# An antibody Fv against an Isoptericola Hpt domain-containing protein

The surface covered by the binder comprised a helical face, mixing charged and nonpolar side chains, and a short strand near the C-terminus. It belonged to an Hpt domain-containing protein from Isoptericola. Every structure and binding effect described here was computed, not measured.

Target sequence: MTGLDPLAAVARAWQDLIDGLEGDAPAVDRFATIWLELLPRRLTSCRRALARGDGELARVRLLSLHSSAVMLGLEDLARSTARCQAALDEDDPGLETARALARDVMVDAQEAAALVSAALGQGRWSKR

Starting Fv: VH: QVQLVESGAEVKKPGSSVKVSCKASGGTESSDGTSWVRQAPGRGLEWMGRFFQKIGLGNYAQNFPGRVTITADKSTSTVYMELRSLTSDDTAVYYCARTERYLAFDVWGQGTMVTVSS VL: AIRMTQSPSTLSASVGDRVTITCRASQTVHFFLAWYQQKPGKAPKLLIYDFDLRASGVPSRFSGSGSGTEFTLTISSLQPDDFATYYCQQNIFFLTYTFGQGTRLEIK

Predicted starting complex, target first:
């Protein structure tokens, strides 16, 4: 038995959110829709903060991305944001390591957006 | 440094299908999606779809309803685009492209000319 | 679907000229706008990503500007190598990817 279907992981996480909101599935749909809408600004802010060396802002943006990825069942994005956060906690060469790991965050975020969009029934998606 | 190498030019009859391959040099399995973009002679660029190999999902442009399938073979680091029910309007160069360093297509295949004629 | 409209469709200019190309999106693409250069028989080449950041190896005479729905590519002093077709593209997170129709920059 494997739980390696990314859409199934998202569906389970969203069902857990629905259960925690006493069955309010529309609220979870609204949360996911807003998350998808805000994602480009959050990623851009994170990348630019890392580029200019603003570790404090980068940490805030990564925490936001990480927390929401966990809630939505976006396992790869949760992992890559956590690695990037851990790199920022290191004294030297923490910032340069975080910049390198940010590429993984950007890649995982693209895939996460595709998963969320598919789970919301947006666009034309198919498995292969 | 990833390079994308596409399969050779093809001449097809209307009503048939074509399957173009795109192999990543270096054998790397990227988590990045591979997109297909086409360009008719003298015309602009047209995005056809993207397939995310890591998560097994593809998304397709509305201009190709049910005609395009993008698949991947992880063992060979190759992505395929199949276009069905060809017409002369499908005569074009077909590119594969990826986002590697930026959130934009920074790596492109060399292009595959597909000519559809009777 | 997000439509991308470029202007002008064709632009004639001389070496040394300052040229601008405009791209308009039918709805906001935030900062996720790219510019590509394409020469005949070749694949497109990325010039600008995130609307105003130059890709590695792109000369500083190329610059991007704008926000939201309206974006501009500027070449500050046109060189012989710059005669090509230019495309803008929205790349906002996987809903659709859309190119402008292109701007052909010709030698006057």
């Amino acid at each position: 038995m494997t739980g390696l279907d990314p859409l199934a992981a998202v569906a389970r996480a969203w069902q857990d959110l629905i259960d925690g909101l006493e069955g309010d599935a529309p609220a979870v749909d609204r949360f996911a829709t807003i998350w998808l809408e805000l994602l480009p600004r959050r990623l851009t802010s994170c990348r630019r903060a890392l580029a200019r060396g603003d570790g404090e802002l980068a940490r805030v943006r990564l925490l936001s991305l990480h927390s929401s990825a966990v809630m939505l069942g976006l396992e790869d994005l949760a992992r890559s944001t956590a690695r990037c956060q851990a790199a920022l906690d290191e004294d030297d060469p923490g910032l340069e390591t975080a910049r390198a790991l940010a590429r993984d965050v950007m890649v995982d975020a693209q895939e996460a957006a595709a998963l969320v969009s598919a789970a919301l029934g947006q666009g034309r998606w198919s498995k292969r | 440094q990833v390079q994308l190498v596409e399969s050779g030019a093809e001449v097809k009859k209307p009503g048939s299908s074509v399957k173009v391959s795109c192999k990543a040099s270096g054998g790397t399995e990227s988590s990045d999606g591979t997109s297909w973009v086409r360009q008719a002679p003298g015309r602009g660029l047209e995005w056809m779809g993207r397939f995310f190999q890591k998560i097994g999902l593809g998304n397709y442009a509305q201009n190709f309803p049910g005609r395009v399938t993008i698949t991947a073979d992880k063992s060979t680091s190759t992505v395929y685009m199949e276009l069905r029910s060809l017409t002369s309007d499908d005569t074009a160069v077909y590119y594969c492209a990826r986002t590697e360093r930026y959130l934009a297509f920074d790596v492109w295949g060399q292009g595959t000319m597909v000519t559809v004629s009777s | 679907a997000i439509r991308m409209t470029q202007s002008p469709s064709t632009l004639s200019a001389s070496v040394g000229d300052r040229v601008t190309i405009t791209c308009r999106a039918s709805q906001t693409v935030h900062f996720f706008l790219a510019w590509y250069q394409q020469k005949p028989g070749k694949a497109p080449k990325l010039l600008i990503y995130d609307f105003d950041l130059r890709a590695s190896g792109v000369p500083s005479r190329f610059s991007g500007s704008g926000s939201g729905t309206e974006f501009t590519l500027t070449i500050s002093s046109l060189q012989p190598d710059d005669f090509a077709t230019y495309y803008c593209q929205q790349n906002i997170f996987f809903l659709t990817y859309t190119f402008g129709q292109g701007t052909r920059l010709e030698i006057k």

Binder residues are marked VH or VL and numbered sequentially along each chain; unmarked residues belong to the target. Each trial modified the running best, initially the starting Fv.

## 1. VL Tyr49Lys/Phe94Trp

The binder was modified through VL Tyr49Lys/Phe94Trp, and its predicted affinity held steady. Framework VL Tyr49 had grazed Arg47, whereas lysine found no lasting partner. In CDR-L3, VL Phe94 had rested against Gln110, and the larger tryptophan met Leu36 and Ala113 instead. VL Phe93 gained nonpolar contacts, but VH Arg50 lost its hydrogen bond to Gln110, so gains and losses may have cancelled. Neither mutation was kept.

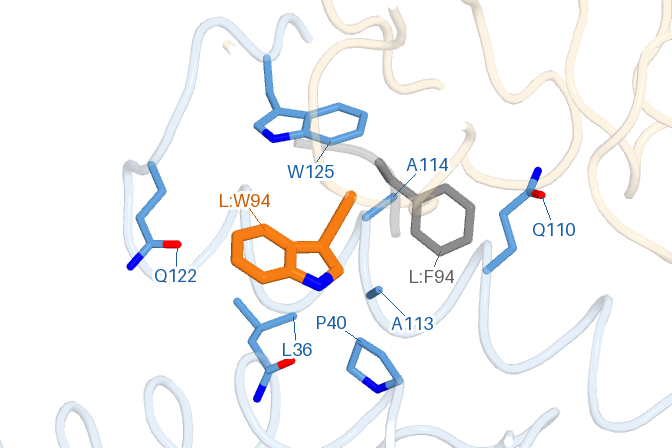
VL Phe94Trp near Leu36, Gln110 and Ala113, with the old side chain gray, the new one orange and target residues blue. In every panel, a dashed line is a polar contact in that particular model; a bond that most other predictions lack is treated as absent in the text.

## 2. VH Phe51Glu/Ile55His

For the VH Phe51Glu/Ile55His variant, predicted affinity fell sharply. In CDR-H2, VH Phe51 had lain against Arg128, and VH Ile55 against Pro6, Glu111 and Leu115. The variant could not be placed reliably and was discarded. Polar histidine may have suited the largely nonpolar patch poorly, though the glutamate could equally have been responsible.

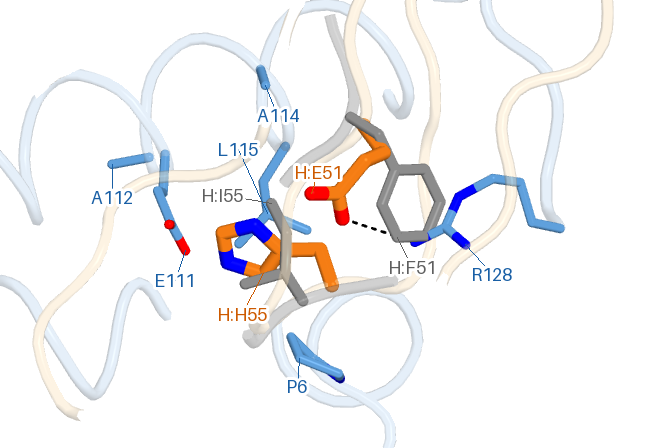
VH Phe51Glu/Ile55His with Pro6, Glu111, Leu115 and Arg128.

## 3. VL Phe32His

The VL Phe32His variant was predicted to associate about as readily as the running best. In CDR-L1, histidine preserved the phenylalanine's contact with Pro40 and added a hydrogen bond to Thr44. A flat, polar ring apparently served as well as a nonpolar one, and the starting Fv remained the running best.

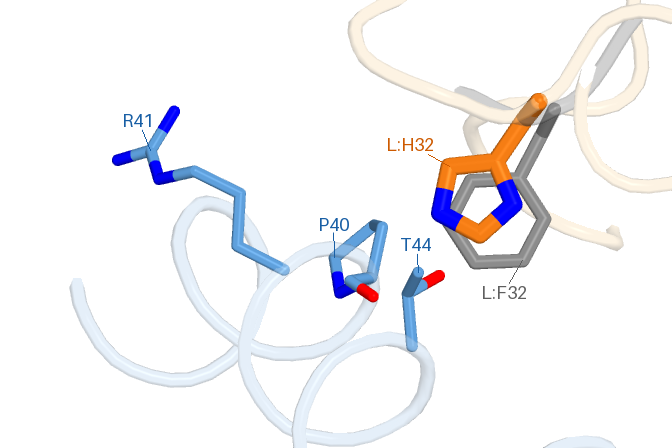
VL Phe32His beside Pro40, Arg41 and Thr44.

## 4. VH Gly58Pro and VL Ile92Tyr

After VH Gly58Pro/VL Ile92Tyr, predicted binding improved. Proline, which has no amide hydrogen, gave up the CDR-H2 glycine's backbone hydrogen bond with Ser126. In CDR-L3, tyrosine touched Pro40 as isoleucine had.

The binder also shifted. VH Arg101 made a backbone hydrogen bond with Arg103, VH Leu103 reached Val107, and VL Phe31 reached Arg47, while CDR-H2 lost contacts with Arg128 and Gln110. Better seating on the helices may have outweighed those losses, but neither mutation could be credited alone. Both entered the running best.

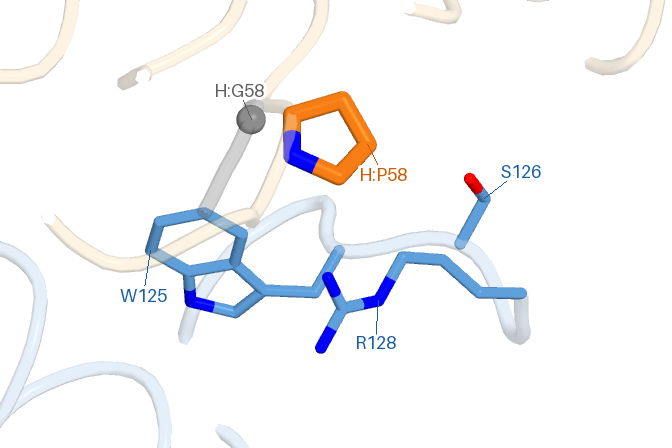
VH Gly58Pro alongside Trp125, Ser126 and Arg128.

## 5. VH Phe52Ser and VL Tyr49His

With VH Phe52Ser/VL Tyr49His, the binder's predicted affinity dropped steeply. In CDR-H2, a ring covering Glu111 and Ala114 gave way to a serine hydrogen-bonded to Glu111. Framework VL Tyr49 had lacked a stable partner, and histidine only brushed Arg103. The binder moved, gaining a VH Arg50 salt bridge to Glu111 but losing VL contacts with Leu43, Arg47 and Met106. The new polar bonds probably could not repay the lost packing, and the pair was dropped.

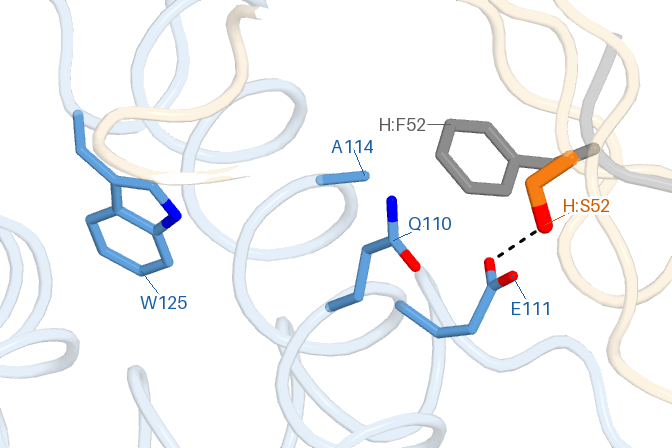
VH Phe52Ser with Gln110, Glu111, Ala114 and Trp125.

## 6. VH Lys54Arg/Ile55Tyr

For VH Lys54Arg/Ile55Tyr, computed affinity lay far below the running best. In CDR-H2, VH Lys54 had formed salt bridges with Asp76 and Glu111, while VH Ile55 had fitted against Pro6 and Leu115. No dependable complex emerged, and neither mutation was retained. Arginine conserved the charge, which suggested a problem of shape at either position. As in trial 2, a ring had replaced VH Ile55, but again not in isolation.

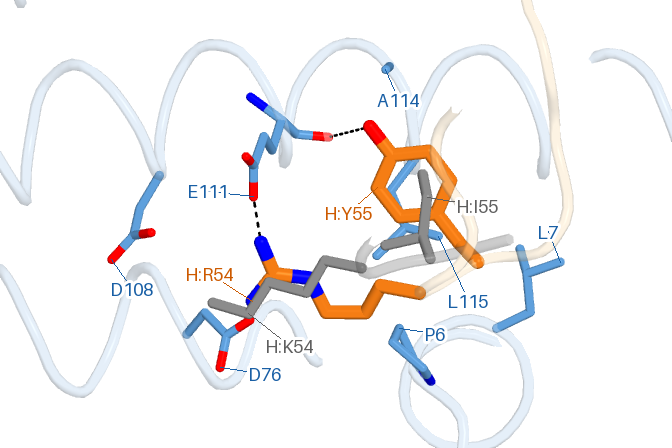
VH Lys54Arg/Ile55Tyr with Pro6, Asp76, Glu111 and Leu115.

## 7. VH Leu103Arg

The VH Leu103Arg variant was predicted to associate much less readily than the running best. This CDR-H3 leucine had nestled against Met106, Val107 and Gln110, and with arginine the binder found no convincing position. A long, charged side chain presumably fitted badly on this uncharged patch. Leucine stayed.

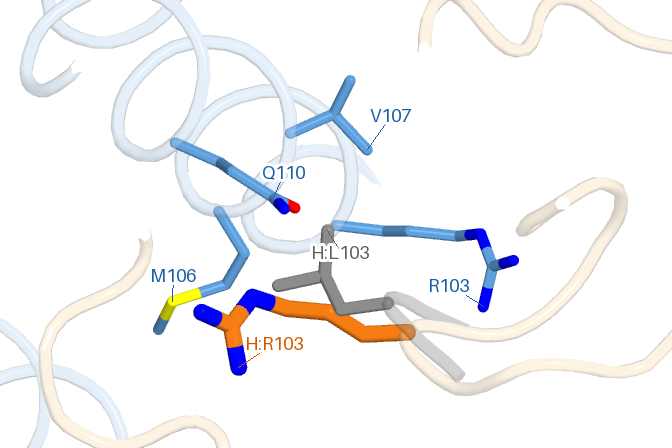
VH Leu103Arg near the target's Arg103, Met106, Val107 and Gln110.

## 8. VL Asp50Ser/Tyr97Met

Predicted binding after VL Asp50Ser/Tyr97Met was greatly reduced. VL Asp50 in CDR-L2 had formed a salt bridge with Arg47, and VL Tyr97 in CDR-L3 a hydrogen bond with Gln110. The mutations removed both the charge and the tyrosine hydroxyl, and the binding mode became uncertain. Either loss could have mattered, and the variant was set aside.

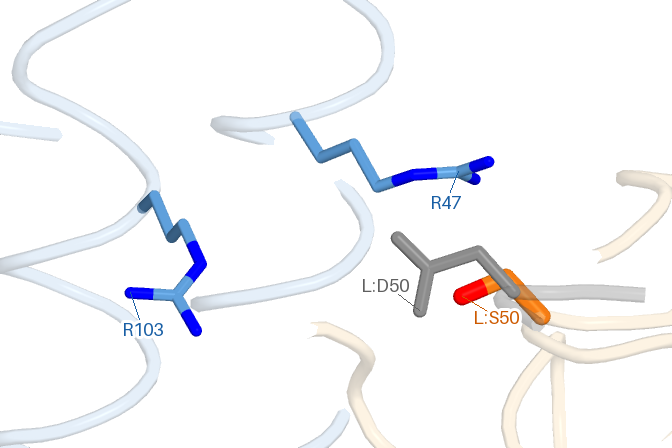
VL Asp50Ser with Arg47 and Arg103.

## 9. VL Asp50Ser

When the binder carried VL Asp50Ser alone, its predicted affinity again fell steeply. Without the CDR-L2 carboxylate that had paired with Arg47, no reliable complex was obtained, so aspartate was retained. A neutral hydroxyl apparently could not replace that charge. This mutation sufficed to account for trial 8, leaving the effect of VL Tyr97Met unknown.

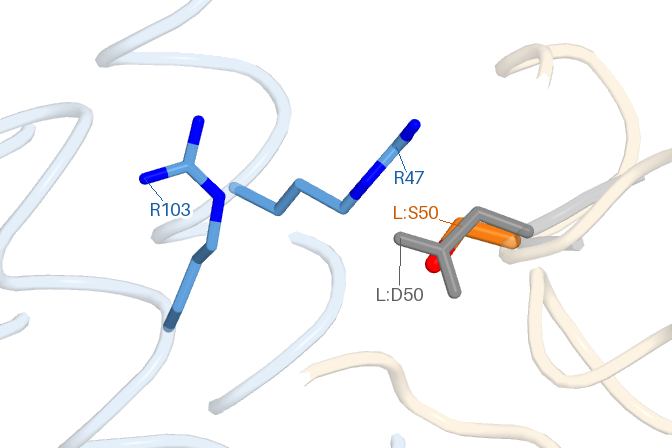
The single mutation VL Asp50Ser beside Arg47 and Arg103.

## 10. VH Leu103Phe

For the VH Leu103Phe variant, predicted affinity was far lower than for the running best. Phenylalanine kept the CDR-H3 position nonpolar, yet no credible arrangement replaced the leucine's fit against Met106, Val107 and Gln110. Together with trial 7, this suggested a site selective for size and shape, where hydrophobicity was not enough. Leucine again stayed.

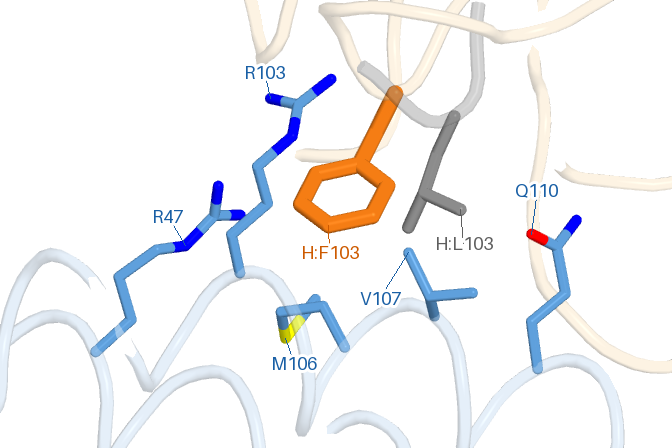
VH Leu103Phe with the target's Met106, Val107 and Gln110.

## 11. VH Leu57Ser and VL Phe32Glu

The VH Leu57Ser/VL Phe32Glu variant was expected to bind much more weakly than the running best. VH Leu57 in CDR-H2 had only skimmed Leu7 and Ala118, whereas VL Phe32 in CDR-L1 had covered Pro40 and Met106. The variant's placement was unresolved, and it was discarded. Unlike the histidine of trial 3, glutamate offered these nonpolar partners a charge and no ring. That was a plausible cause, although the serine could have contributed.

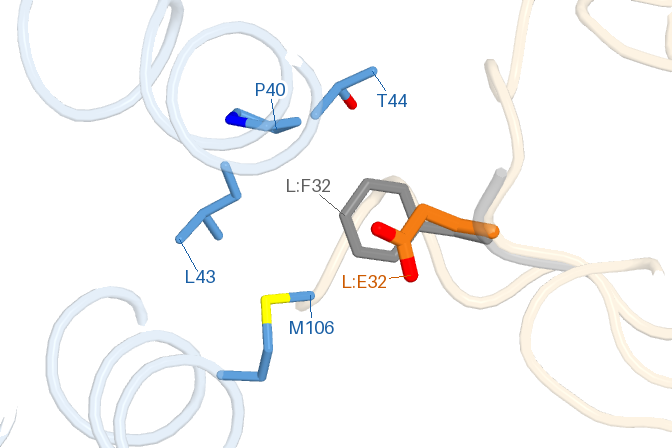
VL Phe32Glu, laid onto the earlier design's pose, with Pro40, Leu43, Thr44 and Met106.

## 12. VH Asp32Ser

Following VH Asp32Ser, predicted binding was essentially unchanged. The CDR-H1 aspartate had leaned on Val107, while the smaller serine made only glancing contact with Val107 and Glu111. VL Asp50 also gained packing against Arg47. The charge at VH 32 seemed dispensable, but its removal brought no advantage and was not carried forward.

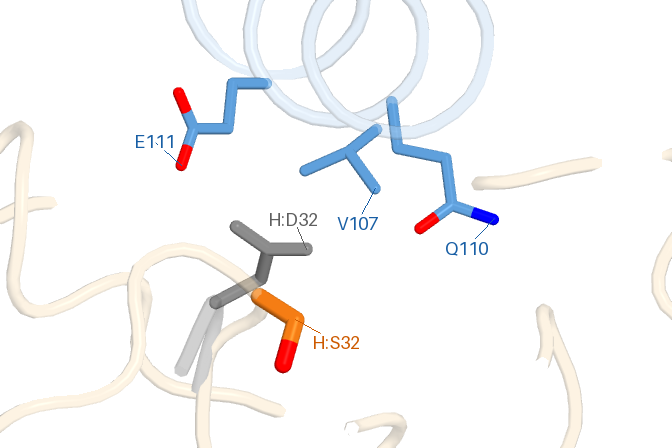
VH Asp32Ser near Val107, Gln110 and Glu111.

## 13. VL Phe31Lys/Phe94Trp

The mutations VL Phe31Lys/Phe94Trp lowered the binder's predicted affinity severely. VL Phe31 in CDR-L1 had contacted Thr44, Arg47 and Met106, and VL Phe94 in CDR-L3 had lain among Leu39, Leu43, Ala109, Gln110 and Ala113. The variant could not be positioned with confidence and was dropped. Lysine may have been repelled by Arg47. Tryptophan had been tolerated in trial 1, but that preceded the binder's shift, so crowding remained possible too.

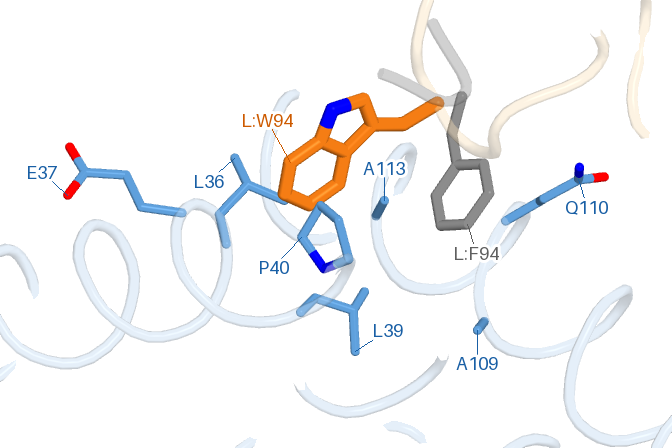
VL Phe94Trp with Leu39, Ala109, Gln110 and Ala113.

## 14. VH Pro58Thr

For the VH Pro58Thr variant, predicted affinity rose above the running best. Proline had made no persistent contact from this CDR-H2 position, and threonine restored the backbone hydrogen bond with Ser126. VH Phe51 regained Arg128 and VH Arg50 its bond to Gln110, although VL Phe32 and VL Phe94 lost some nonpolar contacts. Returning an amide hydrogen probably let the loop pair with the target's strand again. The variant became the running best.

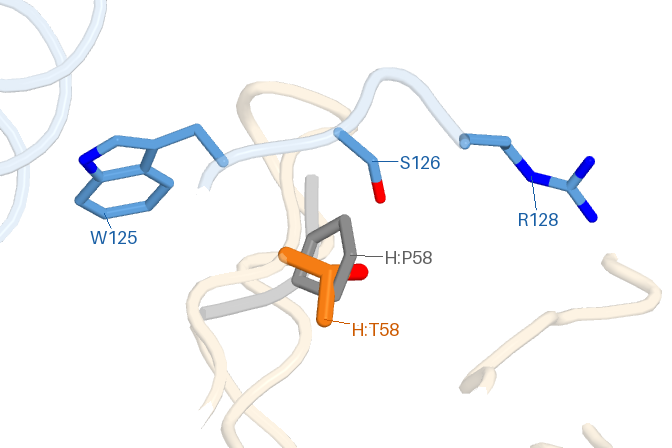
VH Pro58Thr alongside Trp125, Ser126 and Arg128.

## 15. VH Tyr102Ile and VL Leu53Thr

The VH Tyr102Ile/VL Leu53Thr variant was predicted to associate more readily than the running best. In CDR-H3, tyrosine had brushed Arg103, and isoleucine lightly touched both Arg103 and Val107. In CDR-L2, threonine grazed Arg47 just as leucine had.

These faint contacts explained little, and the gain may have been indirect. Neighbouring VH Arg101 now lay against Val107 and formed a salt bridge with Asp108, although VL Asp50 lost one with Arg103. Both mutations were kept, their separate contributions unknown.

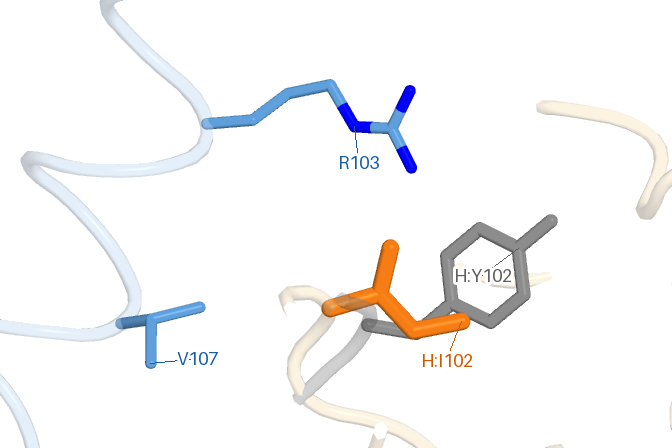
VH Tyr102Ile beside Arg103 and Val107.

## What the predictions favored

The best design overall came from trial 15 and carried VH Gly58Thr/Tyr102Ile and VL Leu53Thr/Ile92Tyr. Its interface was modelled with confidence, and its predicted binding far exceeded that of the starting Fv.

Final Fv: VH: QVQLVESGAEVKKPGSSVKVSCKASGGTESSDGTSWVRQAPGRGLEWMGRFFQKIGLTNYAQNFPGRVTITADKSTSTVYMELRSLTSDDTAVYYCARTERILAFDVWGQGTMVTVSS VL: AIRMTQSPSTLSASVGDRVTITCRASQTVHFFLAWYQQKPGKAPKLLIYDFDTRASGVPSRFSGSGSGTEFTLTISSLQPDDFATYYCQQNYFFLTYTFGQGTRLEIK

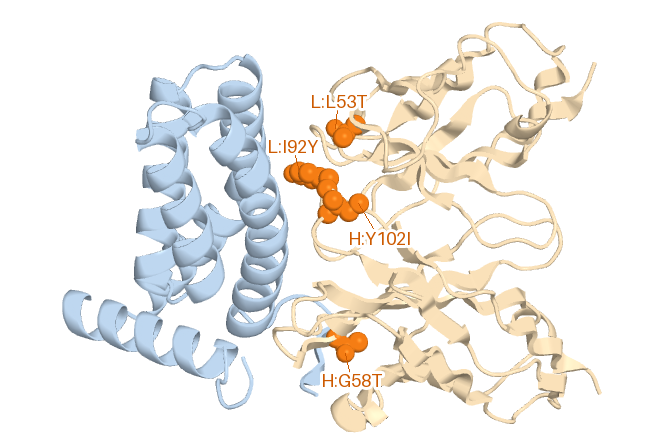
The final complex, with the target pale blue, the binder pale orange and side chains that differ from the start as orange spheres.

Single mutations gave the clearest guidance. The predictions favored leucine at VH 103 against Met106, Val107 and Gln110, an acidic side chain at VL 50 near Arg47, and a residue at VH 58 whose backbone could bond with Ser126.

Paired mutations and the final contacts suggested the rest. The nonpolar surfaces were served by VH Phe52 on Ala114 and Trp125, VH Ile55 on Pro6 and Leu115, and rings at VL 31, 32 and 92 along the helix from Pro40 to Arg47. Complementary charges accompanied them: VH Lys54 met Asp76, VH Arg101 met Asp104 and Asp108, and VL Asp52 met Arg47. VH Arg50 and VL Tyr97 supplied hydrogen bonds to Gln110.

The predictions argued against larger or charged side chains at VH 103, loss of the VL 50 carboxylate, and proline where threonine could pair with the strand. Less certainly, they disfavored rings at VH 55 and small or charged replacements for the phenylalanines at VH 52, VL 31 and VL 32.